The target was large ribosomal subunit protein uL23 from Bacteroidota.

Target sequence: MSTLKKPIVTEKATGLNEKGQYVFEVERTANKVQIKKEIEQIYGVTVTGISTIRTNGKLKSKSTKTGQVTGRRPHGKKAVVTVKEGDVIDFYNGI

Starting minibinder: DDDDEDLIILRYLYRLAKKYRNRPNGKKVMRKIRRIVERFIRERGVRNRRERRIVRKIERIIRKA

Modelled complex:
């Protein structure tokens, strides 16, 4: 089972990237040890720090031919991961 | 969605290249950046003028390092 889902790529997040900090979406049940291990294995970097943040789901609606369907995005978890200076996360890895 | 993410990533790579081009470990960082840019080109393609411009800027820095 993979605990690491995907990196978060937004303009706000890239400010952190310049400081060696990266935001990832992770499984709600993920712990810091698992997250660190997977990031180091997948991206070939050294992780020097991890913080986790629980996120709230957002209310979403979509139209269908039979009416409006509303669902809430599940609650999730984000990890802010600090990597060693000189290490680079490849956002295209795993394609 | 993916178009905006590509530009965000490319700008990040450009800033990173500028940051490390005069550092002792700069050549190692440039090789990593080059590999990522090559993967971007192979996987997604350069789809517009903005992406092409940024890619050219990154490549120029890498060539000089």
């Amino acid at each position: 089972m993979s605990t690491l889902k995907k990196p978060i790529v937004t303009e706000k997040a890239t400010g952190l990237n310049e400081k060696g900090q990266y935001v990832f979406e992770v499984e709600r049940t993920a712990n810091k040890v698992q997250i660190k291990k997977e990031i180091e294995q997948i991206y070939g970097v050294t992780v020097t720090g991890i913080s986790t943040i629980r996120t709230n789901g957002k209310l979403k609606s979509k139209s269908t031919k039979t009416g409006q369907v509303t669902g809430r995005r599940p609650h999730g978890k984000k990890a802010v991961v600090t990597v060693k200076e000189g290490d680079v996360i490849d956002f295209y890895n795993g394609i | 969605d993916d178009d905006d993410e590509d530009l965000i990533i490319l700008r990040y790579l450009y800033r990173l290249a500028k940051k490390y081009r005069n550092r002792p470990n700069g050549k190692k960082v440039m090789r990593k950046i080059r590999r990522i840019v090559e993967r971007f080109i192979r996987e997604r393609g350069v789809r517009n003028r903005r992406e092409r411009r940024i890619v050219r800027k990154i490549e120029r820095i890498i060539r000089k390092a």

All structures and outcomes here were computed, and none was checked by experiment.

The first step made the edits L16R, Y20K and E43D. The binder's L16 had rested on target V88, Y20 had lain against target E85 and G86 with a hydrogen bond to the G86 backbone, and E43 had grazed target I95. Predicted binding was far weaker, and the starting design remained the baseline. The variant could not be placed reliably, perhaps because positive charges were poor substitutes for the packing of leucine and tyrosine.

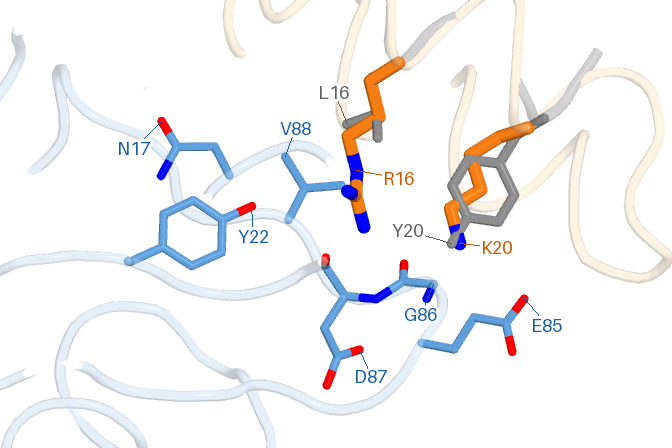
L16R and Y20K, laid onto the earlier pose, with old side chains gray, new ones orange and target N17, Y22, E85, G86, D87 and V88 blue. Only one of the repeated predictions is pictured each time, with dashes for its possible hydrogen bonds; the discussion ignores those that don't recur across predictions.

Next came I8L, F40K and E43I. In the first helix, I8 had touched target V9, T10, E11 and T14; in the second, F40 had leaned on target Y92 and E43 had just reached I95. Predicted binding became much stronger, and all three edits entered the baseline. L8 kept target V9, T10 and E11, K40 still met Y92, and I43 settled against I95, although binder R11 lost its salt bridge to target E11 and binder Y20 let go of target G86. Pairing two isoleucines plausibly helped, but no edit was tested alone.

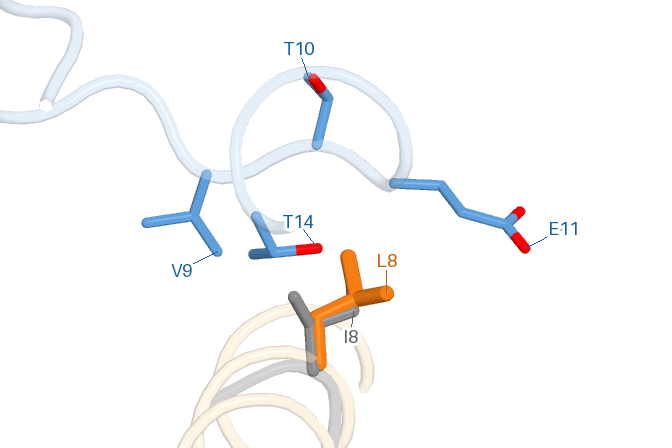
I8L beside target V9, T10, E11 and T14.

The following step combined R15N, V29I and R44E. Binder R15 had formed a salt bridge with target E18, V29 had touched target G86, and R44 had brushed target I95. The variant was predicted to bind far more weakly and was dropped. N15 hydrogen-bonded to E18, I29 stayed on G86, and E44 skimmed target Y92. Giving up the charge pair with E18 was one likely cost.

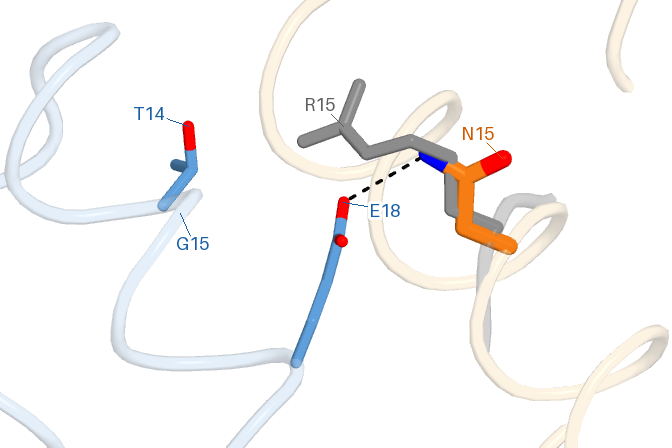
R15N with target T14, G15 and E18.

Y12F removed a single hydroxyl. The binder's tyrosine had sat among target N17, E18, Y22 and F91, hydrogen-bonding to Y22. Predicted binding was stronger, so F12 joined the baseline. The ring lost the hydrogen bond, kept those neighbours and added target V88. A partly buried hydroxyl must give up contact with water, and its bond here may not have repaid that cost.

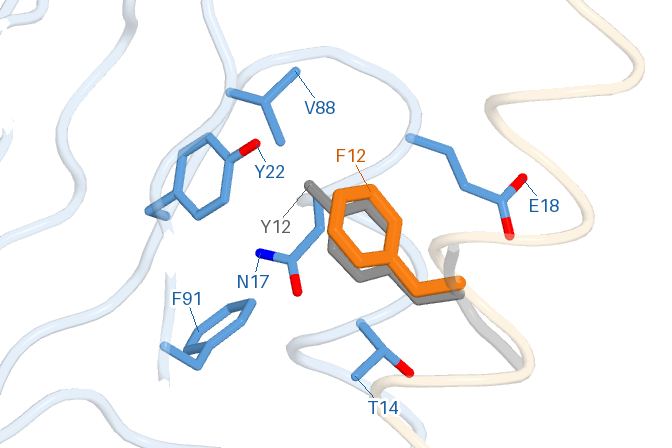
Y12F among target T14, N17, E18, Y22, V88 and F91.

E5M, F12Y and N25L were then tried together. Binder E5 had lain on target V9, F12 had filled the site by target Y22 and F91, and the loop residue N25 had scarcely reached target G86. Predicted binding weakened sharply, leaving the baseline in place. M5 stayed on V9, Y12 regained its bond to Y22, and L25 met target E85, while binder K32 lost its polar links to target G86 and D87. The returning hydroxyl probably explained part of the drop, with the other edits possibly adding to it.

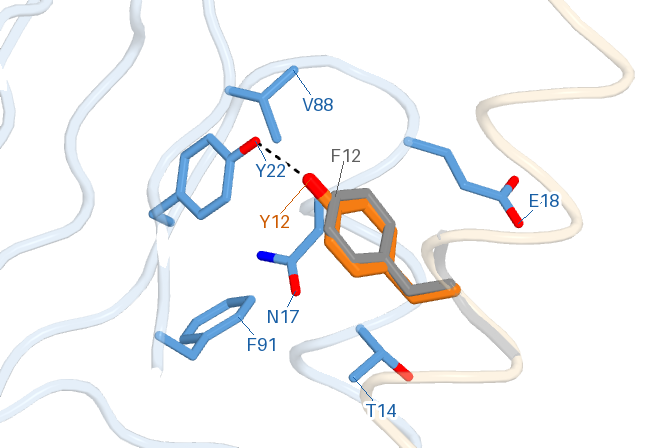
F12Y among target T14, N17, E18, Y22, V88 and F91.

The edit I9D changed a binder residue that had nestled against target V9, F91 and Y92. With this alone, predicted binding was far weaker, and the edit was discarded. No dependable arrangement of the complex emerged. Aspartate is costly to strip of water, and this hydrophobic patch presumably offered its charge nothing in return.

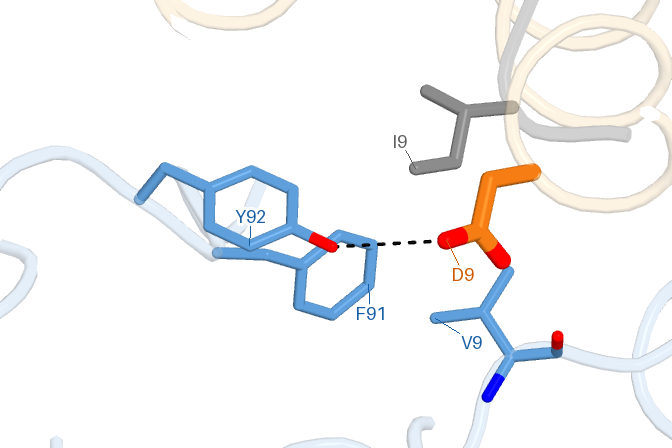
I9D beside target V9, F91 and Y92.

Another step brought L8A, K32R and K40M. Binder L8 had covered target V9, T10 and E11, and K40 had rested on target Y92. K32 had made a hydrogen bond to the target's G86 backbone, a salt bridge with D87 and a contact with V88. The baseline stood, as predicted binding was much weaker. A8 made only glancing contacts, R32 kept D87 and V88 without the backbone bond, and M40 remained on Y92. Either the lost leucine bulk or the missing bond could have been responsible.

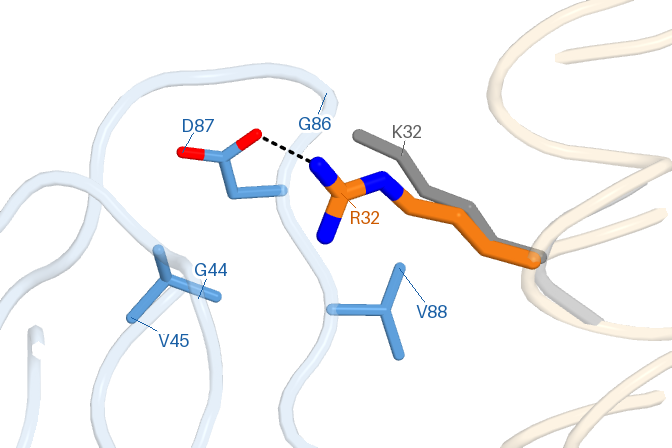
K32R with target G44, V45, G86, D87 and V88.

E5K reversed the charge of a binder residue lying against target V9. Predicted binding was essentially unchanged, and E5 was retained. K5 touched the same valine, suggesting that this contact relied on the side chain's carbon stem more than on its charged tip.

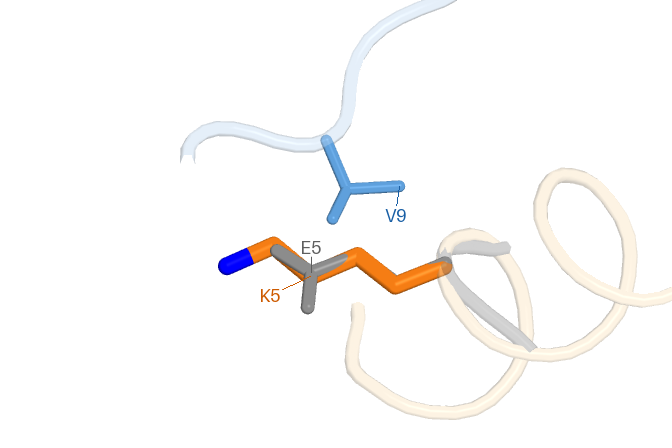
E5K next to target V9.

F12L, L16K and I43V followed. Binder F12 had contacted target N17, E18, Y22, V88 and F91, with L16 also on V88 and I43 on target I95. Much weaker predicted binding ruled the set out. L12 no longer reached Y22 or V88, K16 kept V88 and bonded to the N17 backbone, and V43 still touched I95. Leucine may have underfilled the ring's site, though a charge beside V88 could also have hurt.

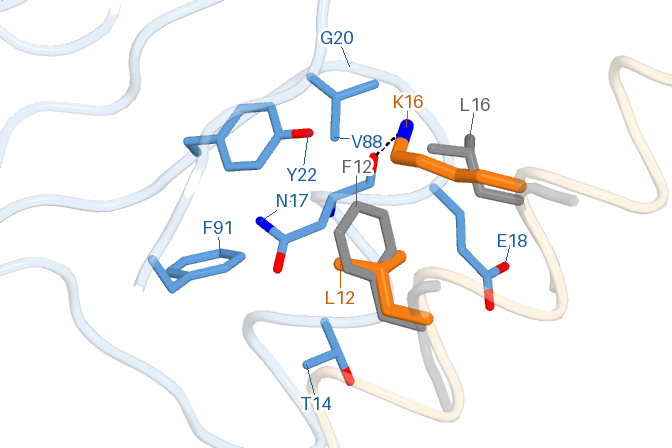
F12L and L16K with target T14, N17, E18, G20, Y22, V88 and F91.

R39Y replaced a binder arginine that had lain along target D90 and Y92, forming a salt bridge with D90. Predicted binding fell steeply, so R39 stayed. The tyrosine held only Y92; meanwhile binder F12 and I36 came away from target V88, and I43 from target I95. The charge pair therefore seemed to help seat the surrounding hydrophobic contacts as well.

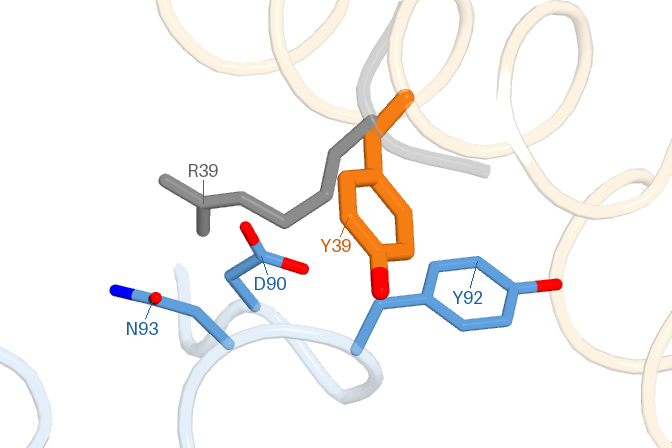
R39Y beside target D90, Y92 and N93.

The next edits were D6L, K32W and K40V. Binder D6 had hydrogen-bonded to target Y92, K40 had leaned on that same ring, and K32 had gripped the target loop from G86 to V88. This variant was predicted to bind much more weakly and was set aside. Its placement was too uncertain to read contacts from, but leucine could not have reproduced the side-chain hydrogen bond, nor tryptophan the salt bridge, and those losses may have mattered.

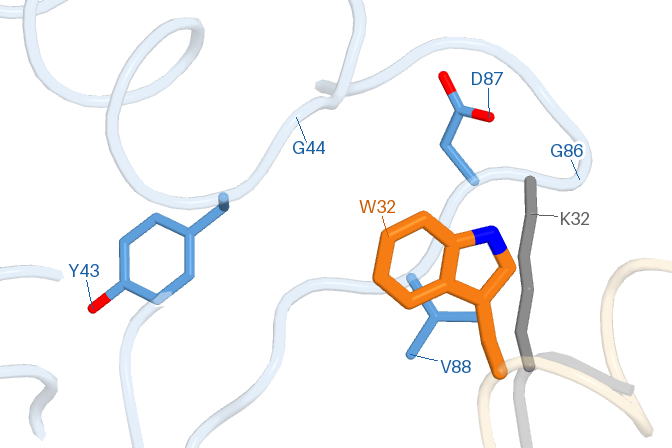
K32W with target Y43, G44, G86, D87 and V88.

L8Q, R39W and I43M came as a group. Binder L8 had lain across target V9, T10 and E11, R39 had engaged target D90 and Y92, and I43 had met target I95. Predicted binding came out far weaker, and none was kept. Q8 only skimmed the surface, W39 touched Y92 and I95 but not D90, and M43 found no lasting partner. As with tyrosine, an aromatic ring at 39 apparently failed to replace the salt bridge, although the other losses clouded its share.

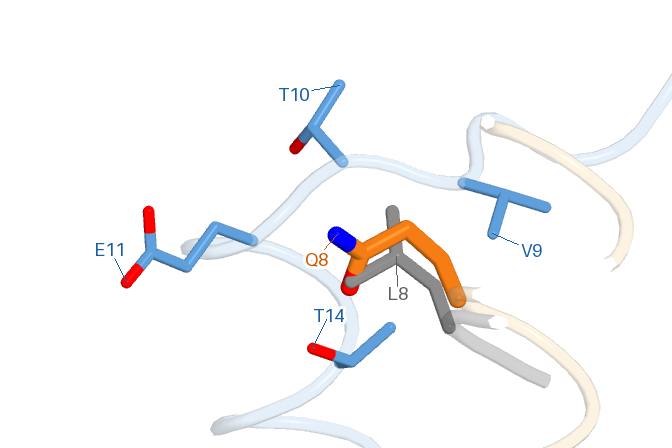
L8Q beside target V9, T10, E11 and T14.

A further step made F12M, K19Y and K32N. Binder F12 had occupied the site around target Y22 and F91, K19 had bonded to the target's E18 backbone, and K32 had paired with target D87. The result was far weaker predicted binding and no change of baseline. M12 held only target N17 and F91, Y19 lost the backbone bond, and N32 kept target G86 and V88 without the salt bridge. Binder R23 also lost its bridge to target E85, so several losses may have added up.

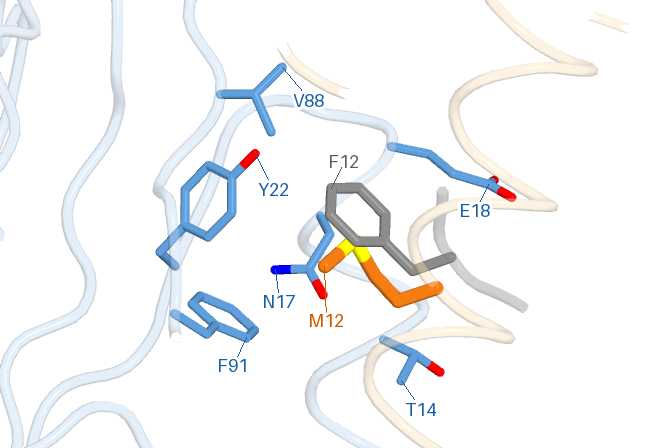
F12M among target T14, N17, E18, Y22, V88 and F91.

F12M then appeared with I36T and K40M. Binder F12 and I36 had shared target V88, I36 had also touched target D90 and Y92, and K40 had rested on Y92. Predicted binding was weaker than for the baseline, which stayed. M12 contacted target T14, N17 and F91, T36 kept D90 and Y92, and M40 kept Y92. Neither M12 nor T36 reached V88, a plausible cost. The milder drop suggested that methionine alone had not accounted for the previous result.

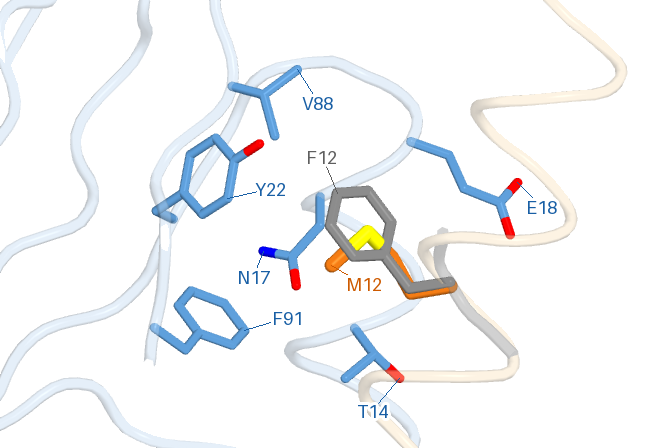
F12M with target T14, N17, E18, Y22, V88 and F91.

E5M, D6I and R39S each removed a charge. Binder E5 had touched target V9, D6 had bonded to target Y92, and R39 had bridged to target D90. Predicted binding weakened greatly, and the edits were dropped. The binder had no well-defined position on the target. Losing R39 was a likely contributor, given R39Y, and losing the D6 bond may have compounded it.

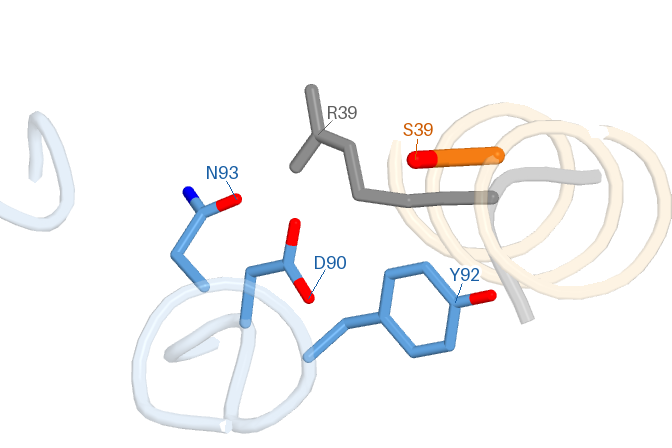
R39S beside target D90, Y92 and N93.

D1S, R21I and A65Q altered both ends of the binder and a position in its first helix, none of which had touched the target consistently. Predicted binding was stronger, and this became the baseline. The new residues made no stable target contacts either, so the contacts did not explain the gain.

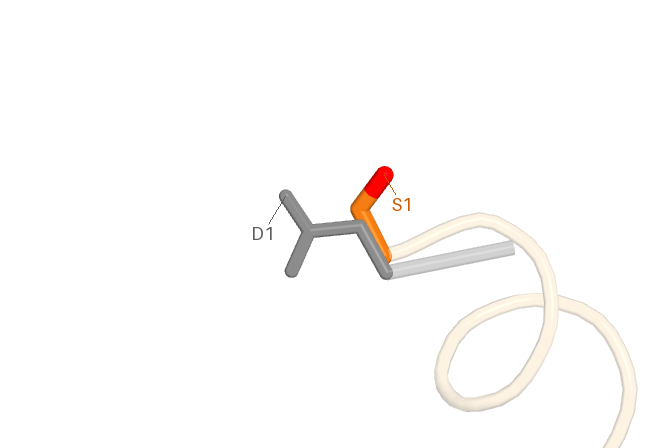
D1S, with no target residue near enough to draw.

That design was the best overall. It carried D1S, I8L, Y12F, R21I, F40K, E43I and A65Q, had a confidently modelled interface, and was predicted to bind far more strongly than the start.

Final sequence: SDDDEDLLILRFLYRLAKKYINRPNGKKVMRKIRRIVERKIRIRGVRNRRERRIVRKIERIIRKQ

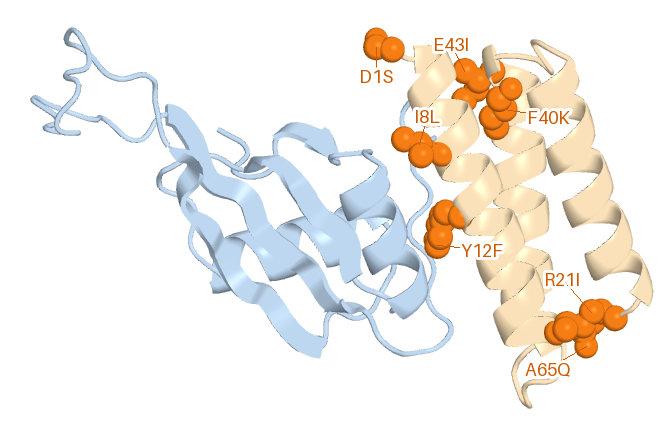
The final complex, with the target pale blue, the binder pale orange and side chains changed from the start as orange spheres.

For this target, the predictions favored a hydrophobic core laid out on two helices. The clearest cases were binder I9, against target V9, F91 and Y92, and F12, whose plain ring outdid tyrosine beside target Y22, V88 and F91. Leucines at 8 and 16 and isoleucines at 36 and 43 extended that surface, though they were only tested alongside other edits.

Around the core, the predictions favored matched polar partners, most clearly binder R39 with target D90. Grouped edits also supported keeping binder K32 for target G86 and D87, R15 for target E18, and D6 for target Y92, while position 5 tolerated either charge. They argued against putting charge into the core, shrinking its side chains, or trading salt bridges for aromatic bulk.